A nanobody against a Pseudomonas plasmid stabilization system family protein

The nanobody covers a largely acidic surface of this Pseudomonas plasmid stabilization system family protein, where an N-terminal strand and neighbouring helices frame a hydrophobic patch. All structures and binding outcomes here come from computation, not measurement.

Target sequence: MPQIELSEKADSDLEAIHEHYAGLMGHQRADEVVSTILESIEQLATFTGMGRPSQAPDVRELVLTRYPFLVSYVVRSQVVFIVRVLHERNERLNTPKIPDQFS

Starting nanobody: EVQLLESGGGLVQPGGSLRLSCAASGFRKIGSFDSWVRQAPGKGPEWVSGIIAYNGKTYYADSVKGRFTISRDNSKNTLYLQMNSLRAEDTAVYYCARERVFRSSDSRDYRGQGTLVTVSS

Modelled complex:
């Protein structure tokens, strides 16, 4: 069974998402948003192919339906490596390049 | 620096109750697995209970099921252990621990200094 690892950038992304929503809607709602993201990431250990291919050959994208976030990840051997967690609009409009792998 | 600080230990009679607290500072609270571990005199560490912060799922060692309850207050970044129906064999130093639910390249686990619980007549 593959293990899930979060890059430092993905960890920082989740903290920033939490801080953003805590400021807008309070801590309880921010916890719910981040919890939903983490539960979706957890599913990748079982269903590594549930995300779609990205423009980069090795990078897949899990698009969350309840919140507008995109989880970029790479599947290697027995590891699902989470590269970034980005707001869907920001990823599509402002960052067309492939995120750094394993950083 | 990440710090965990336990409190709430003390002397209590068999059948009594205590509530342990663990205040955390300086690290992520929602992506954590928080747990209590105890070490009785002359024995190795024994895992007692754990809770996953993001979904609230709780776990207990068989030796404490039905008597102990783990909980978190996310707003205070504080972990609790409610201990009821205490027995002499619960006498130990209790430590809280925090680790990441998912592995990272920097997989540091954190543990406090402990709080002593003595169950004695």
């Amino acid at each position: 069974m593959p293990q899930i690892e979060l890059s430092e950038k993905a960890d920082s992304d989740l903290e920033a998402i939490h801080e953003h929503y805590a400021g807008l809607m309070g801590h309880q709602r921010a916890d719910e948003v981040v919890s939903t993201i983490l539960e979706s990431i957890e599913q990748l250990a079982t269903f590594t192919g549930m995300g779609r291919p990205s423009q980069a050959p090795d990078v897949r994208e899990l698009v969350l339906t309840r919140y507008p976030f995109l989880v970029s990840y790479v599947v290697r051997s027995q590891v699902v490596f989470i590269v970034r967690v980005l707001h869907e609009r920001n990823e599509r409009l402002n960052t067309p390049k492939i995120p750094d792998q394993f950083s | 620096e990440v710090q965990l600080l336990e409190s709430g230990g003390g002397l209590v009679q068999p059948g009594g109750s205590l509530r342990l607290s663990c205040a955390a500072s300086g690290f992520r609270k929602i992506g954590s697995f928080d747990s209590w571990v105890r070490q009785a005199p002359g024995k190795g560490p024994e895992w007692v209970s754990g809770i996953i912060a993001y979904n609230g799922k709780t776990y207990y060692a068989d030796s404490v099921k039905g008597r102990f309850t783990i909980s978190r207050d996310n707003s205070k970044n504080t972990l609790y252990l409610q201990m009821n129906s205490l027995r002499a064999e619960d006498t130990a130093v209790y430590y809280c621990a925090r680790e990441r639910v998912f592995r990272s390249s920097d997989s540091r686990d954190y543990r406090g200094q402990g709080t002593l619980v003595t169950v004695s007549s």

Residues are numbered sequentially along each chain, without an antibody numbering scheme. Each variant is built on and compared with the parent, the best design so far. Changed residues always belong to the nanobody, and the partners they touch to the target.

The first variant changes tyrosine 54 to leucine in CDR2 and serine 104 to phenylalanine in CDR3. Tyr54 lies against Ser35, Leu38 and Glu39 and hydrogen-bonds to Glu42, while Ser104 grazes Leu6 and Asp11. Computed binding goes down, and no reliable pose emerges. The lost tyrosine hydroxyl or the added bulk at 104 could be responsible.

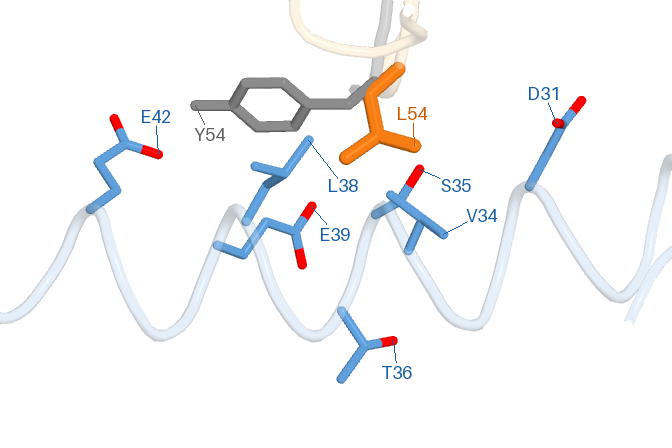
Tyrosine 54 to leucine on the parent's pose, with the old side chain gray, the new one orange, and target residues including Leu38 and Glu42 blue. Each close-up shows one of several predicted models, with close polar atoms joined by dashes; the text counts only contacts that most of the models share.

Next come isoleucine 30 to leucine in CDR1 and arginine 103 to tyrosine in CDR3. Ile30 touches Asp31 and Val34. Arg103 forms a salt bridge with Glu5, a hydrogen bond to Gln3 and a backbone-to-backbone hydrogen bond with Leu6. Predicted affinity falls. The placement is uncertain, but tyrosine cannot replace the salt bridge, which may contribute.

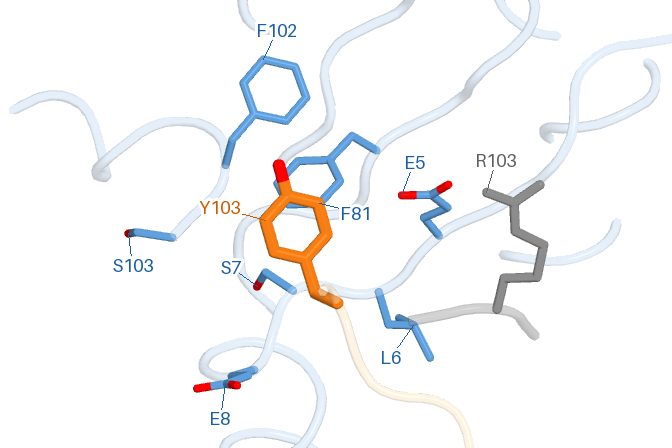
Arginine 103 to tyrosine on the parent's pose, near target Glu5, Leu6 and Glu8.

Arginine 28 to asparagine in CDR1 is paired with phenylalanine 102 to glutamate in CDR3. Arg28 makes salt bridges with Asp11 and Glu15, and Phe102 sits among Ile4, Leu6, Leu38, Ile41 and Glu42. This is a poorer predicted binder, without a settled pose. A carboxylate probably suits that mostly hydrophobic pocket badly.

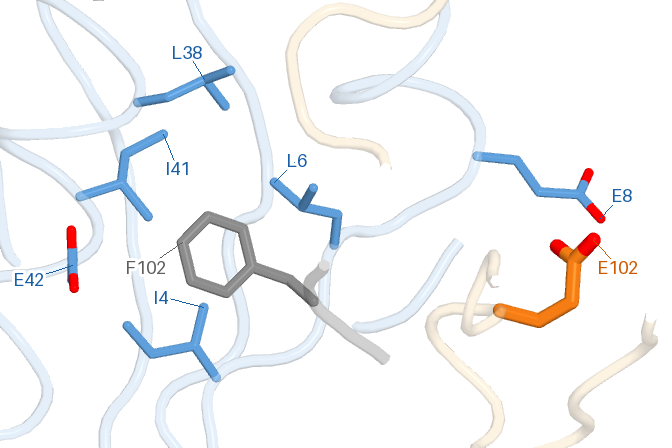
Phenylalanine 102 to glutamate on the parent's pose, among target Ile4, Leu6, Leu38 and Ile41.

In CDR2, tyrosine 54 to glutamine and asparagine 55 to histidine replace the ring lying along the target helix and a neighbour that only brushes Glu39. The pair is predicted to be harmful. The new contacts are unclear, though glutamine presumably cannot reproduce the ring's broad packing.

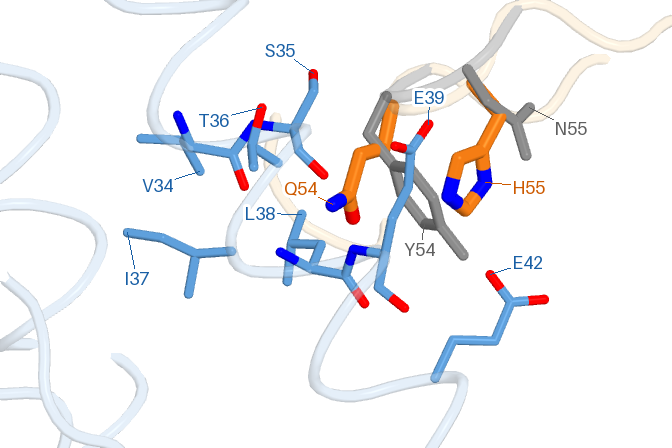
Tyrosine 54 to glutamine and asparagine 55 to histidine on the parent's pose, beside target Ser35, Leu38, Glu39 and Glu42.

Arginine 103 to valine and serine 105 to tyrosine alter the partner of Glu5 and a CDR3 residue that skims Leu6 and Glu8. The variant is predicted to bind more weakly and cannot be placed with confidence. Lost charge pairing and crowding at 105 are both plausible causes.

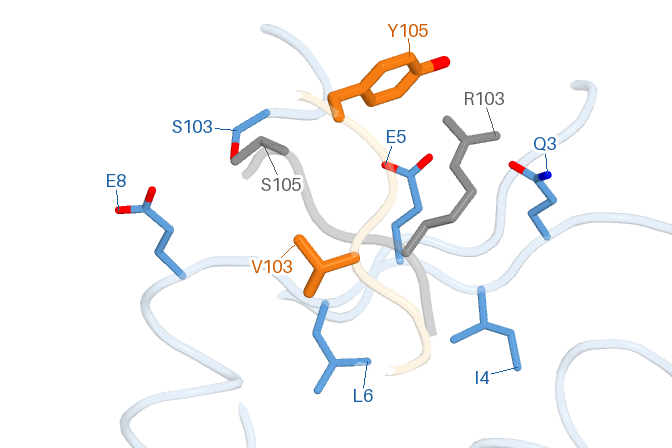
Arginine 103 to valine and serine 105 to tyrosine, near target Gln3, Glu5, Leu6 and Glu8.

Isoleucine 30 to asparagine and tyrosine 54 to isoleucine affect contacts along the helix, from Asp31 and Val34 to Glu42. Computed binding drops, leaving the pose in doubt. Both changes may reduce packing against that helix.

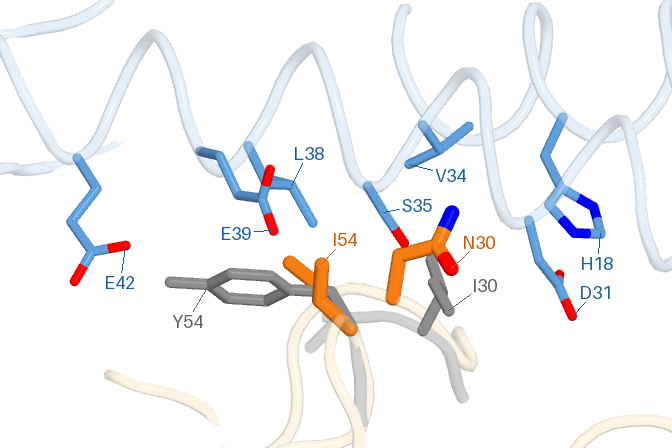
Tyrosine 54 to isoleucine and isoleucine 30 to asparagine on the parent's pose, along target Asp31, Val34, Leu38 and Glu42.

Phenylalanine 102 to histidine and arginine 103 to serine replace the pocket residue and its strand-binding neighbour. Predicted affinity falls, with no dependable structure. Histidine keeps a ring but may be too polar for the pocket, and serine cannot form the Glu5 salt bridge.

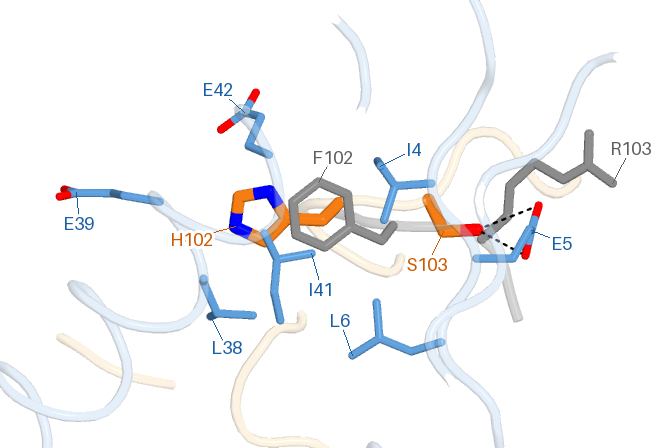
Phenylalanine 102 to histidine and arginine 103 to serine, near target Ile4, Glu5, Leu6 and Leu38.

Arginine 28 to tyrosine comes with phenylalanine 102 to asparagine, again at the Asp11 and Glu15 salt bridges and the pocket. The result is a poorer predicted binder of uncertain orientation. A small polar amide would likely leave the pocket underfilled, although the lost charge may also count.

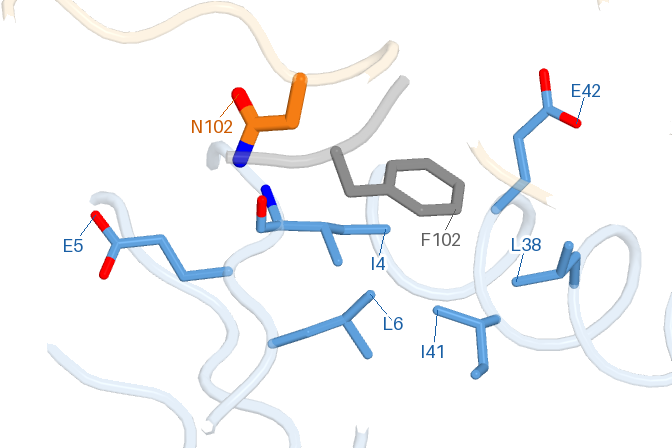
Phenylalanine 102 to asparagine on the parent's pose, among target Ile4, Leu6, Leu38 and Ile41.

Glycine 31 to asparagine in CDR1 accompanies serine 105 to proline. Gly31 scarcely reaches Leu38, and Ser105 skims Leu6 and Glu8. Computed binding goes up sharply, and this becomes the parent. Asn31 now rests on Leu38 and Pro105 on Glu8. Elsewhere on the nanobody, Ser104 settles against Leu6, Lys29 pairs with Glu15, and Arg28 trades its Asp11 and Glu15 salt bridges for one with Asp31. Closer packing and less flexible loops may explain the gain, which cannot be assigned to either change alone.

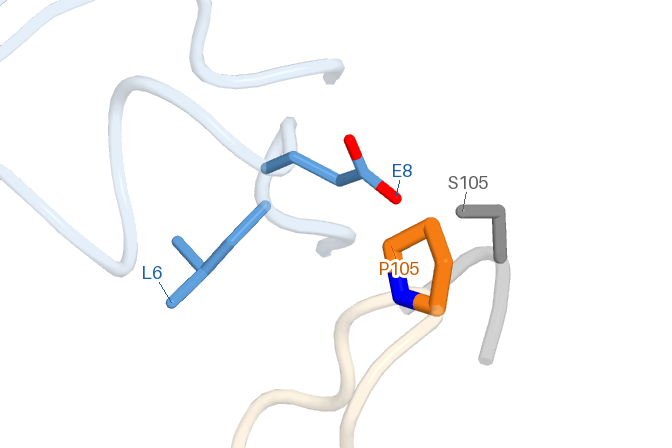
Serine 105 to proline, beside target Leu6 and Glu8.

Asparagine 31 to proline and tyrosine 54 to leucine change two residues resting on Leu38. Predicted affinity falls steeply, and no convincing pose remains. Proline may distort CDR1, while leucine cannot hydrogen-bond to Glu42 as tyrosine does.

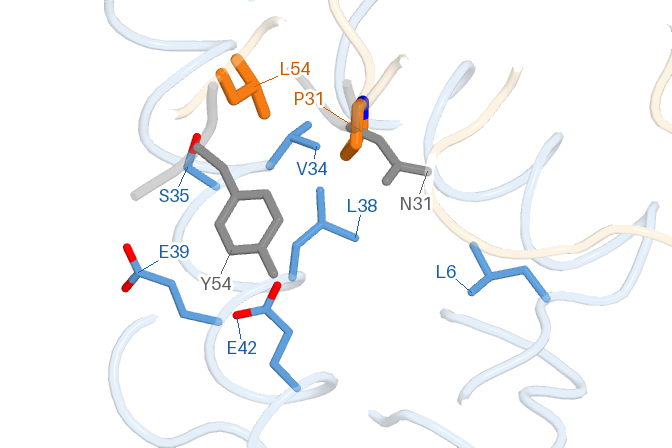
Tyrosine 54 to leucine and asparagine 31 to proline, near target Val34, Leu38 and Glu42.

Phenylalanine 27 to arginine, at a CDR1 residue touching Glu15, is combined with tyrosine 54 to isoleucine at the helix contact. The variant is predicted to bind much more weakly. Its placement is unresolved, but any attraction between arginine and the acidic surface apparently fails to make up for losing two rings.

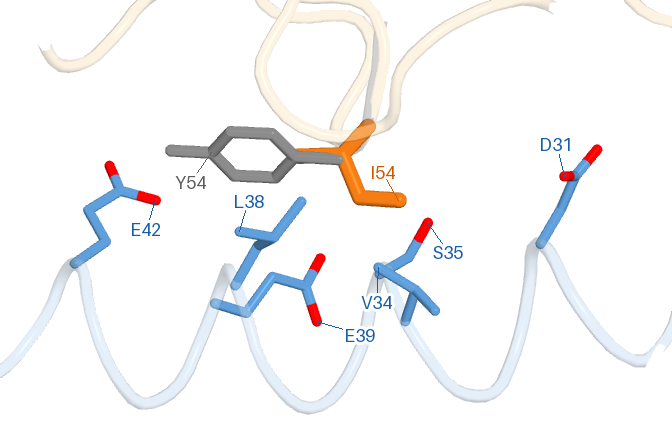
Tyrosine 54 to isoleucine on the parent's pose, beside target Ser35, Leu38, Glu39 and Glu42.

Phenylalanine 27 to tyrosine goes with arginine 103 to aspartate. Phe27 touches Glu15, and in this parent Arg103 holds only its backbone bond to Leu6. The combination is predicted to be very harmful and yields no trustworthy pose. Charge reversal against an acidic target is the likelier cause, though it is not tested alone.

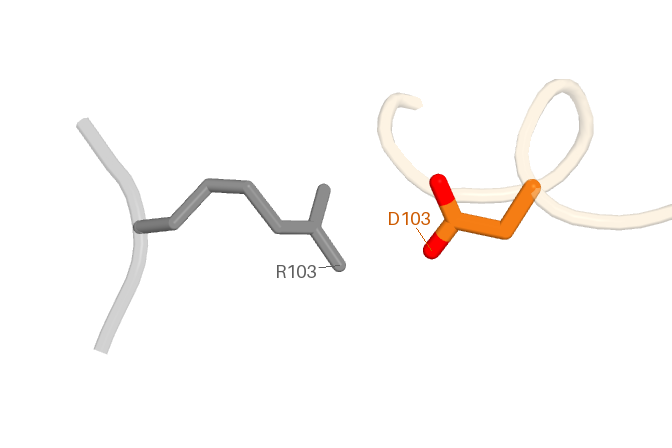
Arginine 103 to aspartate on the parent's pose, with no target residue close enough to draw.

In CDR3, arginine 100 to asparagine and proline 105 to histidine replace the salt-bridge partner of Asp11 and the residue on Glu8. Computed binding goes down. His105 still meets Glu8, but Asn100 has no steady partner. The nanobody also loses the contacts of Lys29 with Glu15 and Asn31 with Leu38, and the hydrogen bond from Ser104 to Asp11, suggesting a wider loosening.

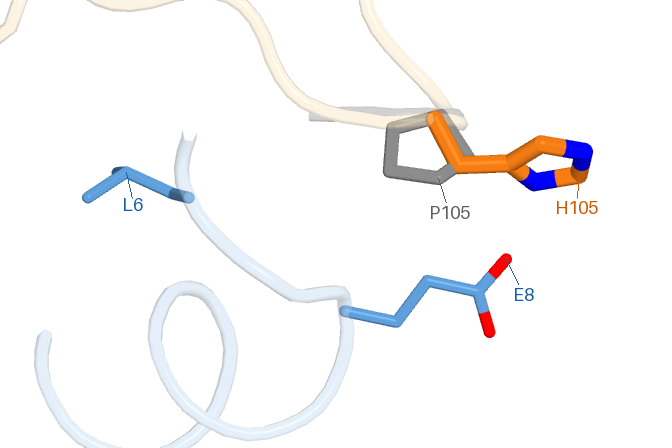
Proline 105 to histidine, beside target Leu6 and Glu8.

Arginine 28 to serine and isoleucine 30 to leucine follow. Here Arg28 pairs with Asp31, and Ile30 touches Asp31, Val34, Ser35 and Leu38. Predicted affinity rises, and both changes are carried forward. Ser28 makes no lasting contact and Leu30 touches only Asp31, so the contacts do not explain the gain. Leucine is tolerated here, hinting that its earlier poor showing reflects the accompanying Tyr103 or the different parent.

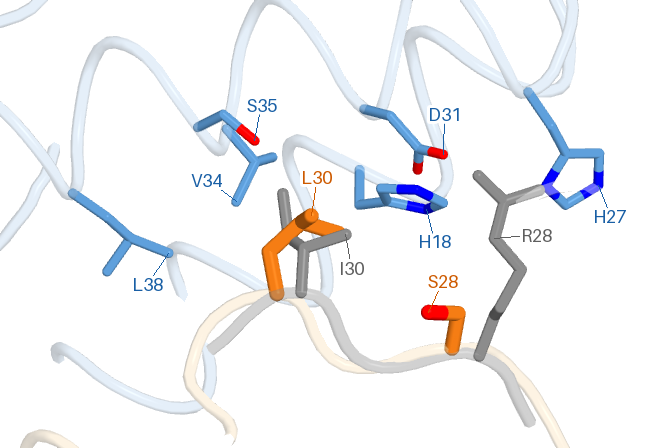
Isoleucine 30 to leucine and arginine 28 to serine, near target His18, Asp31 and Val34.

Arginine 100 to lysine and phenylalanine 102 to arginine alter the Asp11 salt bridge and the pocket contact. This is a far poorer predicted binder, with no well-defined pose. Lysine preserves the charge at 100, so a charged group in the hydrophobic pocket is the stronger suspect.

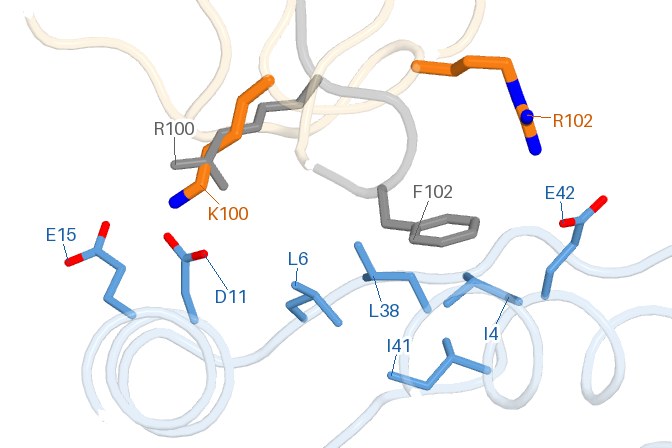
Phenylalanine 102 to arginine and arginine 100 to lysine on the parent's pose, near target Leu6, Asp11, Leu38 and Ile41.

Lysine 29 to phenylalanine in CDR1 joins aspartate 106 to serine in CDR3. Lys29 pairs with Glu15, and Asp106 lies near the similarly charged Glu8. The variant is predicted to bind more tightly and becomes the parent. Phe29 finds no steady partner, whereas Ser106 hydrogen-bonds to Glu8 and Asp11 and adds a backbone bond with Glu8. Exchanging repulsion for hydrogen bonds probably outweighs the lost salt bridge, although the two changes are not separated.

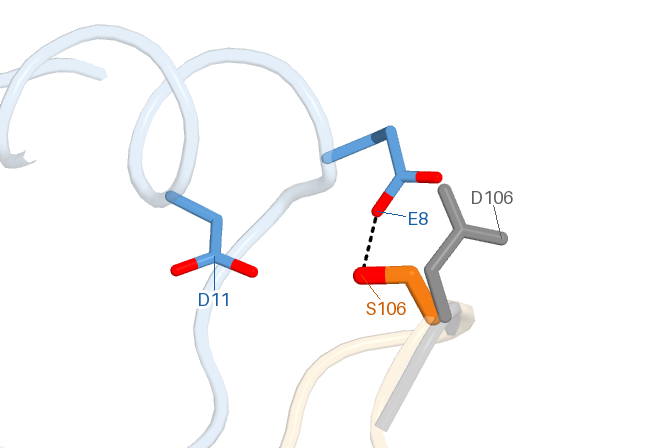
Aspartate 106 to serine, beside target Glu8 and Asp11.

Arginine 103 to aspartate and serine 106 to glycine change the residue bonded to the Leu6 backbone and the one bonded to Glu8 and Asp11. Computed binding goes down sharply. The nanobody adopts a different pose, where Asp103 makes a backbone hydrogen bond with Asp31, bringing like charges together, and Gly106 has no stable contact. Repulsion and lost hydrogen bonds may together disfavor the original arrangement.

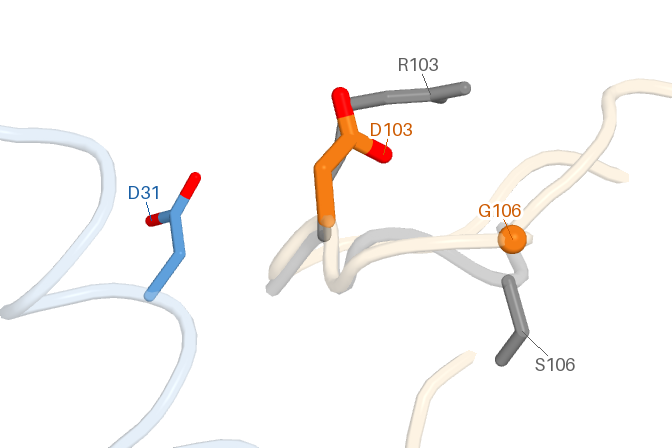
Arginine 103 to aspartate and serine 106 to glycine, with the parent laid onto the new pose and target Asp31 drawn.

The best design overall carries Ser28, Phe29, Leu30, Asn31, Pro105 and Ser106. It is a far better predicted binder than the start, and its interface is modelled with confidence.

Final nanobody: EVQLLESGGGLVQPGGSLRLSCAASGFSFLNSFDSWVRQAPGKGPEWVSGIIAYNGKTYYADSVKGRFTISRDNSKNTLYLQMNSLRAEDTAVYYCARERVFRSPSSRDYRGQGTLVTVSS

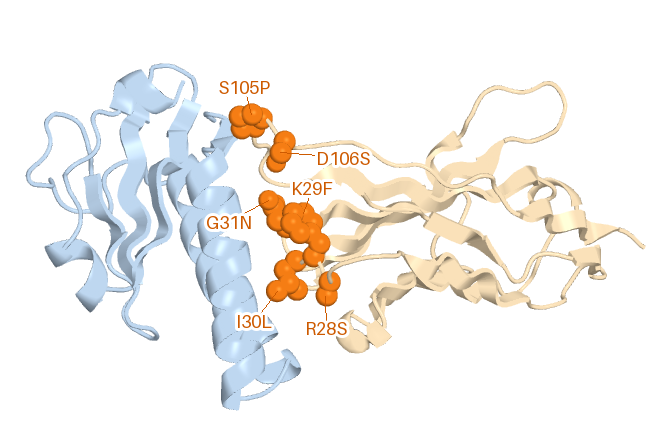
The final complex, with the target pale blue, the nanobody pale orange and side chains that differ from the start as orange spheres.

On this target, the predictions favor an aromatic core: nanobody Phe102 in the pocket formed by Ile4, Leu6, Leu38 and Ile41, and Tyr54 along the helix, hydrogen-bonded to Glu42. Every variant replacing either loses predicted affinity, though always alongside a second change. In the rest of CDR3 they favor Arg100 opposite Asp11, Arg103 with its backbone paired to Leu6, proline at 105 against Glu8, and small, neutral hydrogen-bonding residues at 104 and 106.

In CDR1, the favored design relies on packing, with Phe27 on target His18, Leu30 on Asp31 and Val34, and Asn31 on Leu38, while the salt bridges from positions 28 and 29 appear dispensable. The predictions argue against polar or charged residues at 102, against giving up the ring at 54, and against acidic side chains at 103 or 106 facing this already acidic surface.